# Shaping a nanobody against a SAM-dependent methyltransferase

The target is a SAM-dependent methyltransferase from Candidatus Epulonipiscium sp.: MELSRRLQAIADEVSKGSAIADIGTDHGYVPIYLYKKNQITKGIAMDIGKGPIERAQNNIKAYGAADVIETRQSDGVSKLKVGEVDTLIIAGMGGLLICKILERRPDILLTIDRLILQPQRDEEILRHFLHASGFRIIKEQILKEEGHFYVIITAIPGKEQYKHNVEYLFGKLLIDEKNPILKEYISYKLEEYDKILHNLSNQKTPRAEERKIEVQQERGMYKEALQWFLLEYN

The starting binder is a nanobody (VHH) of 113 residues: DVQLQASGGGSVQAGGSLRLSCVASQNFDSDDAMGWYRQVPGSQRERVALIRNDIRASAGSVEGRFTISRDNAKNSIYLQMNNLKPEDSAVYYCRALVTDEYWGQGTQVTVSS

Computed backbone of the complex, before any changes:
Amino acid sequence: MELSRRLQAIADEVSKGSAIADIGTDHGYVPIYLYKKNQITKGIAMDIGKGPIERAQNNIKAYGAADVIETRQSDGVSKLKVGEVDTLIIAGMGGLLICKILERRPDILLTIDRLILQPQRDEEILRHFLHASGFRIIKEQILKEEGHFYVIITAIPGKEQYKHNVEYLFGKLLIDEKNPILKEYISYKLEEYDKILHNLSNQKTPRAEERKIEVQQERGMYKEALQWFLLEYN
Amino acid sequence: DVQLQASGGGSVQAGGSLRLSCVASQNFDSDDAMGWYRQVPGSQRERVALIRNDIRASAGSVEGRFTISRDNAKNSIYLQMNNLKPEDSAVYYCRALVTDEYWGQGTQVTVSS
């Protein structure tokens, strides 16, 4: 079995001997991959849709994984029992939705050893939520695939708070390591903001002026993050 | 730099009980995750019990039989194992998750039928 680069990076964060729930599993590929690697003792492939659950069931049978991996139709983690898994995988969802899923079952969240999260957006909100929920972020990854940027966040129980807003916005660990893909993303966004500001300068409506101010503020945060890279870059 | 020392293992007949102890070299906050894991040779380590804050969780395979507890005055956690089955035979490790992950050296539990 071959995973996409995004799913492979997610799977690589699972500790050996974990009992996992894969939320929004779609096809069940991550639990099945981990089963074949002998990395998990238990897997629960979960999705809200009947179609994805049927696909996951068929794939689990095809790979002979049914004694380790089960499927469960569920809205997020609502059908999980406290303590039956130690690891949650939530990928391919907006960061705000991930927060809402976790907020609905704080009893489960308190029993989790490891969160492996791939937010499609709202990473800042998710980072704040993790810190407010008693998790610390031990690893972040950013990948570029077919012109799209993907962020993967690994968190474990612990107390943590970042000092600067840009650390929540872009990921302190990515900034600290001078991650070249993050630097590329920031540079790309700065060019994009310059194009937007140029187009808005040709418009004289109150809505255009309000948007121009918003874009200038966003651009300022990206420029600040780039300056951090330049200060200590080797 | 956190040391965990596990003890209390031994041999017991099916249906019997054992109490495992794990002593830490330092105090922990209530929101630090502490737990017990077990491993059969050739298999992966699995979590059997966890305590964090006032919440206690146990694996489904040991639900109702194993109880984790904490004594902060002694920097210790315990695993009370009742109605033991041959399938429970394993090396049991305590784990603390603070800023880093720390493991005890393990204690052997052997349950004969």

The site on the target includes Leu110 and Thr111 on a helix, Asp113 in the adjoining loop, and Arg136, Ile156 and Pro157 on strands. Loop residues such as Lys16, Val82 and Lys159 also contribute. The nanobody meets this surface with its framework and its three variable loops, CDR1, CDR2 and CDR3.

All structures and changes in binding described here come from computation, not experiment. Residues are numbered sequentially along each chain, without an antibody numbering scheme. Each mutant is made from, and compared with, the best design so far, called the baseline.

## CDR3 and CDR2 against the strand and helix

The binder's Leu97, in CDR3, rests against the target's Pro157. Is binding diminished by changing leucine 97 to glutamate?

Yes, predicted binding is greatly diminished, and the starting design remains the baseline. The mutant cannot be placed reliably on the target, so its contacts are unknown. A likely explanation is that a charged carboxylate gives up water to sit against a nonpolar proline ring and gets little in return.

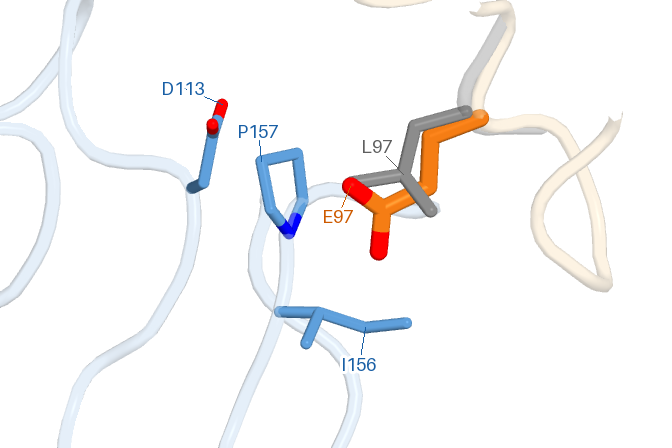
Leucine 97 to glutamate is shown with the mutant laid onto the baseline's pose, the old side chain in gray, the new one in orange, and the target's Asp113, Ile156 and Pro157 in blue. These views use one predicted model apiece and draw its polar contacts as dashes; a bond that most other predictions lack is treated as absent in the text.

In CDR2, the binder's Ala57 lies against the target's Thr111. Is it true that changing alanine 57 to histidine would cost some binding?

It is true: much of the predicted binding is lost, so alanine stays. No dependable model of the complex emerges. The spot beside Thr111 may accommodate a methyl group but not a bulkier, more polar imidazole ring.

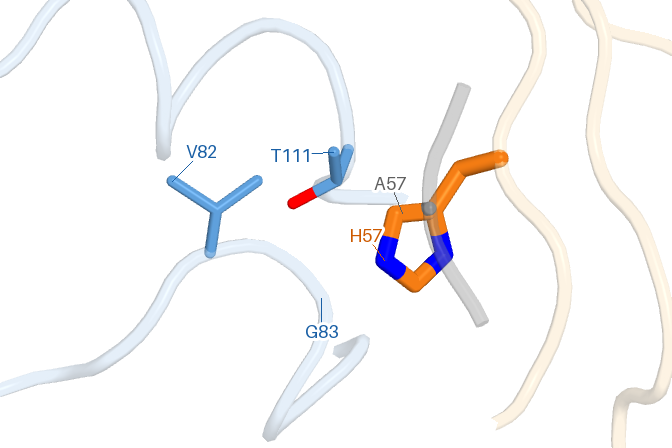
Alanine 57 to histidine is shown with the target's Val82, Gly83 and Thr111.

Nearby, the binder's Ile55 makes a hydrophobic contact with the target's Leu110. What does changing isoleucine 55 to leucine do to the interaction?

It loosens the modelled interaction greatly, and the edit is dropped. The mutant's position on the target is uncertain, so contacts cannot explain the loss. Since the two residues match in size and are similarly hydrophobic, shape is the likely issue: isoleucine branches closer to the backbone.

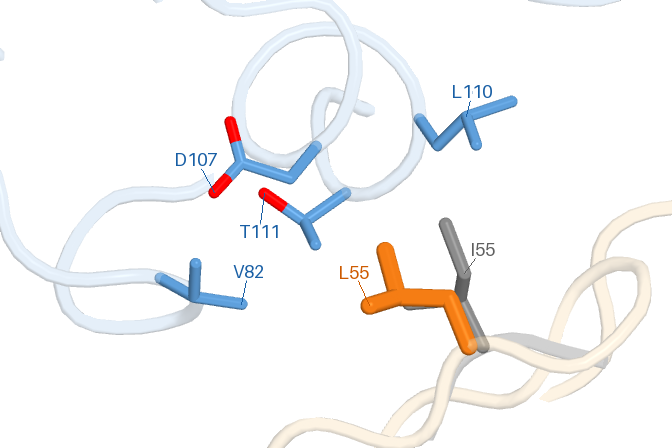
Isoleucine 55 to leucine is shown with the target's Val82, Asp107, Leu110 and Thr111.

The binder's Leu50, also in CDR2, leans on the target's Thr111. Would one anticipate weaker binding after changing leucine 50 to phenylalanine?

No, far better binding is predicted, and this mutant becomes the baseline. Phe50 reaches both Leu110 and Thr111 on the target, suggesting that its broad ring covers the helix more fully.

Elsewhere, the binder's Asp31, Ala33 and Arg47 gain packing against the target's Lys159, Pro157 and Asp113, respectively. Arg47 gives up a hydrogen bond to the backbone of the target's Val85, and the binder's Arg52 leaves Leu110. The benefit may therefore reflect a wider settling of the interface.

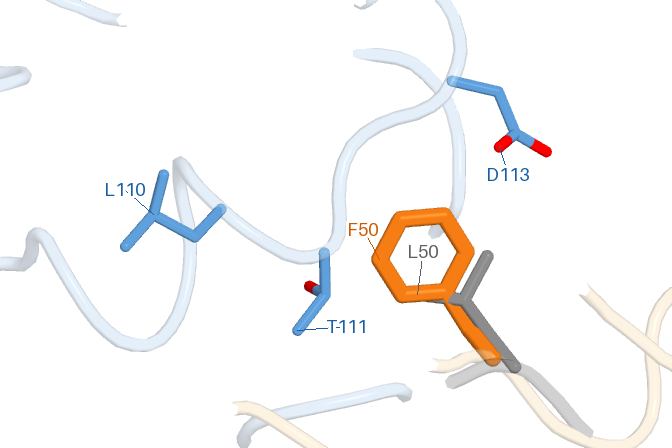
Leucine 50 to phenylalanine is shown with the target's Leu110, Thr111 and Asp113.

## Loop positions around the rim

The binder's Val98, in CDR3, has no lasting contact with the target. Does changing valine 98 to phenylalanine raise binding?

It does raise predicted binding, and Phe98 joins the baseline. The new ring makes no consistent contact either, so the interface offers no direct explanation. An effect on the shape of CDR3 is possible.

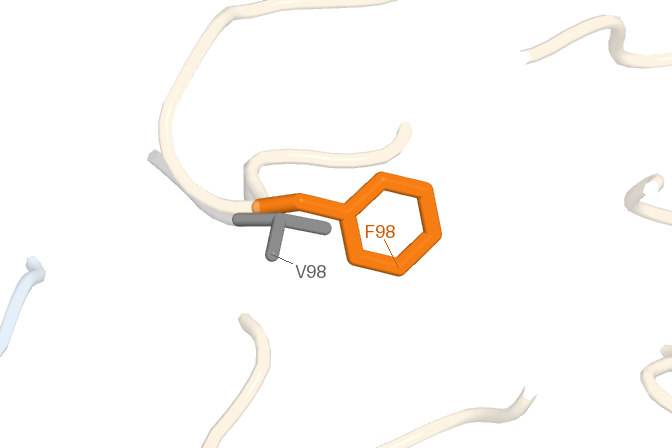
Valine 98 to phenylalanine is shown, with no target residue near enough to draw.

The binder's Arg56, in CDR2, only grazes the target's Val82. How does changing arginine 56 to threonine affect binding?

It enhances computed binding, so Thr56 is carried forward with Phe50 and Phe98. Threonine just brushes the target's Val82 and Thr111, too lightly to account clearly for the gain. A short, branched residue might help steady the binder's neighbouring Ile55 and Ala57 against the helix.

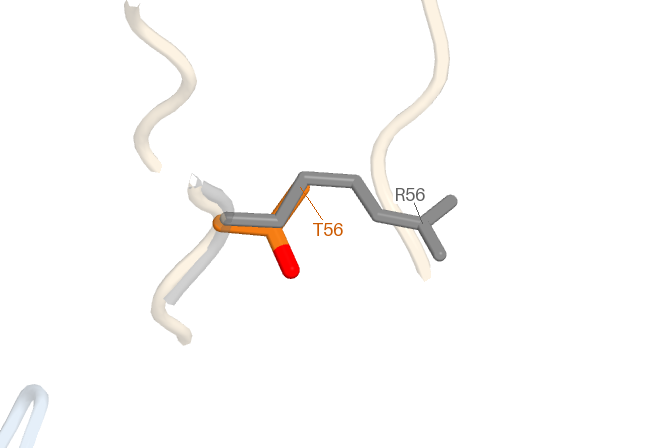
Arginine 56 to threonine is shown, with no target residue within drawing range.

In CDR3, the backbone of the binder's Thr99 forms a hydrogen bond with the target's Arg136. Is binding diminished by changing threonine 99 to asparagine?

Yes, it is predicted to be diminished, and threonine stays. Asn99 keeps the backbone bond, and the binder's Asp100 gains a salt bridge with Arg136. However, the binder's Leu97 loses the contact it has with the target's Ile156 in the baseline. That packing may be worth more than a surface salt bridge, which must compete with water.

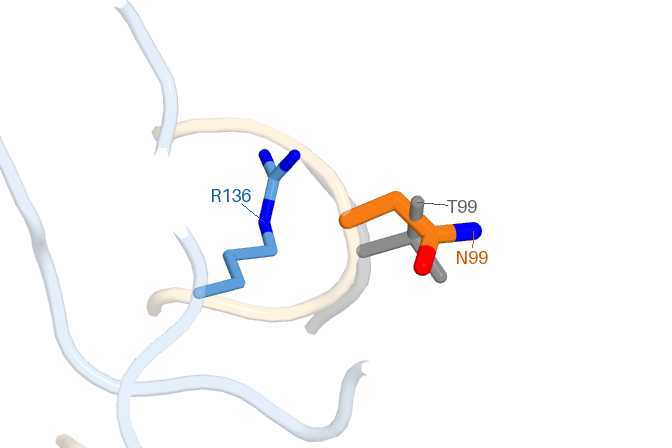
Threonine 99 to asparagine is shown with the target's Arg136.

The binder's Ser58, in CDR2, makes only glancing contact with the target's Val82 and Gly83. Is it true that changing serine 58 to leucine would cost some binding?

It is false: predicted binding stays about level, and the baseline keeps serine. Leu58 skims the same residues just as lightly. Its extra hydrophobic bulk apparently finds nothing to settle against.

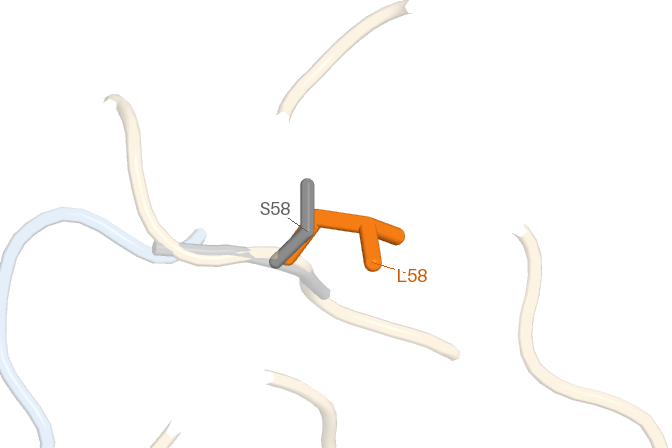
Serine 58 to leucine is shown, with no target residue close enough to include.

In the current baseline, the binder's Asp29, in CDR1, is only just in touch with the target's Lys159. What does changing aspartate 29 to phenylalanine do to the interaction?

It loosens the predicted interaction, and the edit is set aside. Phe29 finds no stable partner on the target. A large nonpolar ring may be poorly suited to a loop position that probably faces water.

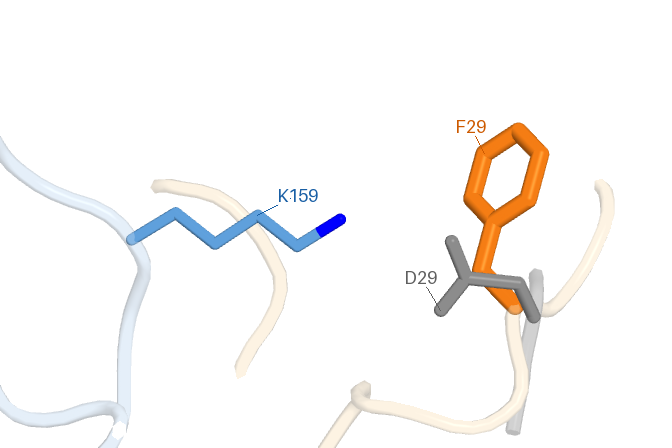
Aspartate 29 to phenylalanine is shown with the target's Lys159.

## From the helix across to Pro157 and Lys159

The binder's Phe50 now sits against the target's Leu110, Thr111 and Asp113. With Thr56 and Phe98 in place, would one anticipate weaker binding on returning phenylalanine 50 to leucine?

Yes, much weaker binding is predicted, and Phe50 stays. Leu50 still meets Leu110 and Thr111 but misses Asp113, and the nanobody shifts on the target. The binder's Tyr37 loses its hydrogen bond to Asp113, while its Ala33 and Gln44 part from the target's Pro157 and Lys16, respectively.

The new contacts include a salt bridge from the binder's Asp32 to the target's Lys159, and a hydrogen bond from the binder's Arg52 to the backbone of the target's Ala132. They evidently do not compensate, which suggests that the ring helps seat the whole binder.

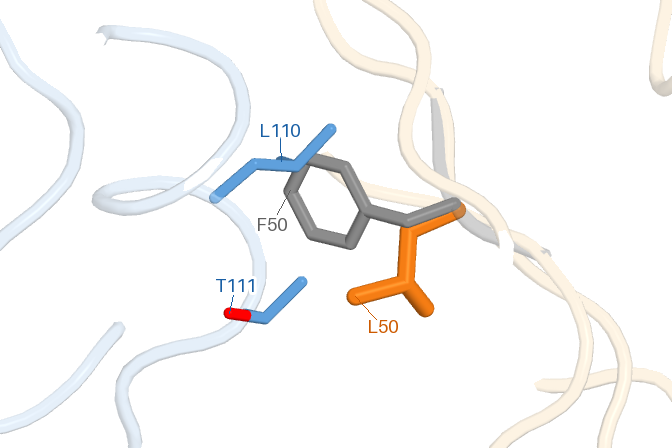
Phenylalanine 50 to leucine is shown with the target's Leu110 and Thr111, with the baseline binder laid onto the new pose.

The binder's Ala33, in CDR1, nestles against the target's Pro157. Does changing alanine 33 to leucine raise binding?

It doesn't; it lowers predicted binding sharply, and alanine is kept. The mutant yields no trustworthy bound arrangement. Alanine already reaches the proline, so a longer side chain probably crowds the two surfaces apart.

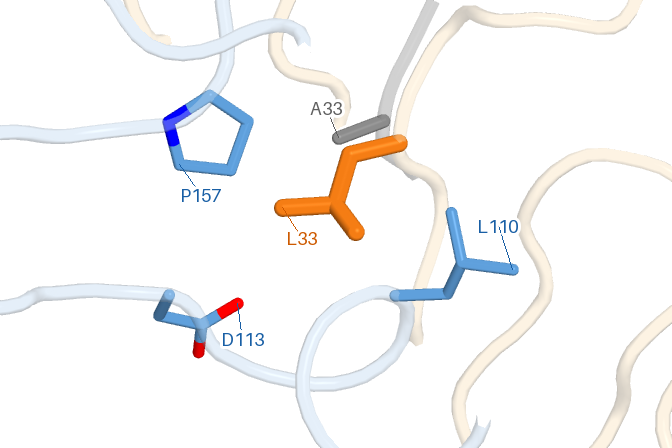
Alanine 33 to leucine is shown with the target's Leu110, Asp113 and Pro157.

The binder's Asp29 still has its faint contact with the target's Lys159. How does changing aspartate 29 to arginine affect binding?

It leaves computed binding essentially unchanged, and the baseline keeps aspartate. Arg29 has no persistent contact, while the binder's Gln44 picks one up with the target's Thr41. Since reversing the charge is tolerated, attraction to Lys159 seems to matter little here. The loss with phenylalanine more plausibly reflects its nonpolar character.

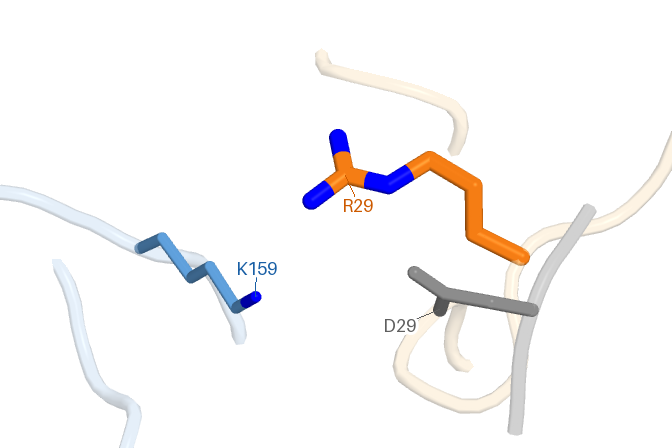
Aspartate 29 to arginine is shown with the target's Lys159.

The ring of the binder's Phe50 spans the target's Leu110, Thr111 and Asp113. Is binding diminished by changing phenylalanine 50 to serine?

Yes, predicted binding falls steeply, and the baseline stands. No reliable placement is found for the mutant. Serine is small and polar, so it probably leaves the helix surface uncovered. Together with the leucine result, this points to a need for broad packing here.

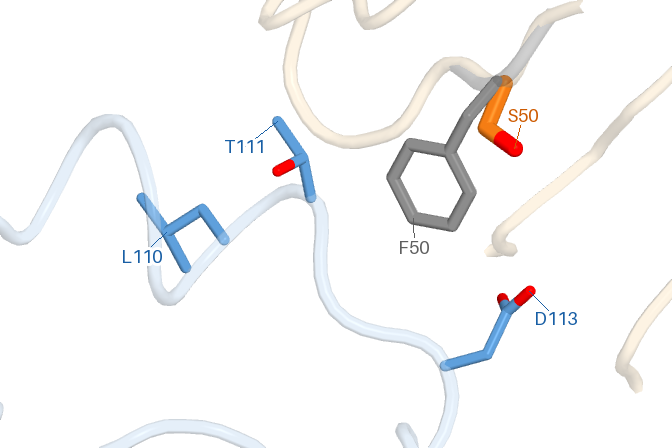
Phenylalanine 50 to serine is shown with the target's Leu110, Thr111 and Asp113, with the mutant laid onto the baseline's pose.

The binder's Leu97 lies across the target's Ile156 and Pro157. Is it true that changing leucine 97 to threonine would cost some binding?

It is true: a large loss is predicted, and leucine stays. Thr97 touches Ile156 but no longer Pro157, although the binder's Arg95 adds packing against the target's Asp113. As with glutamate, a more polar residue seems unable to replace leucine's hydrophobic cover of this strand.

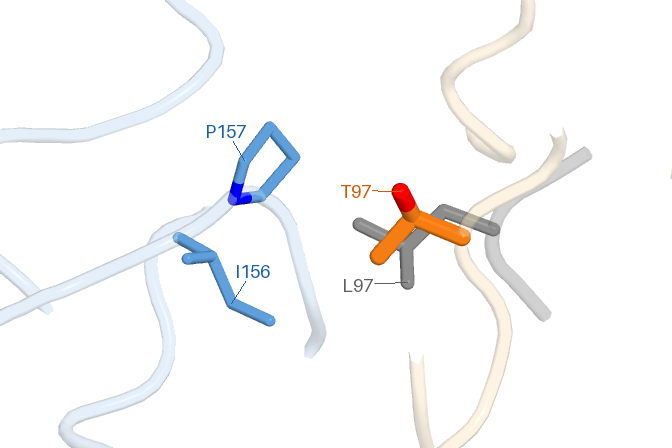
Leucine 97 to threonine is shown with the target's Ile156 and Pro157.

## The interface as a whole

The best design combines leucine 50 to phenylalanine, arginine 56 to threonine and valine 98 to phenylalanine. It is predicted to bind far better than the starting nanobody, and its interface is modelled with confidence.

Its sequence is: DVQLQASGGGSVQAGGSLRLSCVASQNFDSDDAMGWYRQVPGSQRERVAFIRNDITASAGSVEGRFTISRDNAKNSIYLQMNNLKPEDSAVYYCRALFTDEYWGQGTQVTVSS

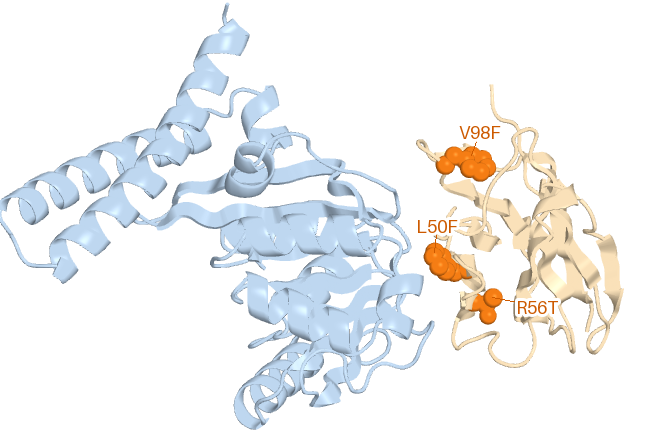
The final complex is shown with the target in pale blue, the binder in pale orange, and the side chains that differ from the start as orange spheres.

The predictions favor closely fitted hydrophobic contacts on two target patches. On the helix at Leu110 and Thr111, they favor a binder with an aromatic ring at position 50, isoleucine at 55 and a small alanine at 57. On the strand at Ile156 and Pro157, they favor leucine at binder position 97 and alanine at 33. Thr56 and Phe98 are also preferred in the binder, for reasons the contacts leave open.

Polar contacts complete the modelled interface. The target's Asp113 forms salt bridges with the binder's Arg47 and Arg95 and a hydrogen bond with its Tyr37, though no mutant tests these residues directly. On the binder's rim, position 29 accepts aspartate or arginine, 58 accepts serine or leucine, and 99 does better with threonine than asparagine.

The predictions argue against enlarging the binder's Ala33 or Ala57, shrinking Phe50, making Leu97 polar or placing phenylalanine at 29. Even a change of branching at Ile55 is disfavored, so the shape of a side chain appears to matter here along with its hydrophobicity.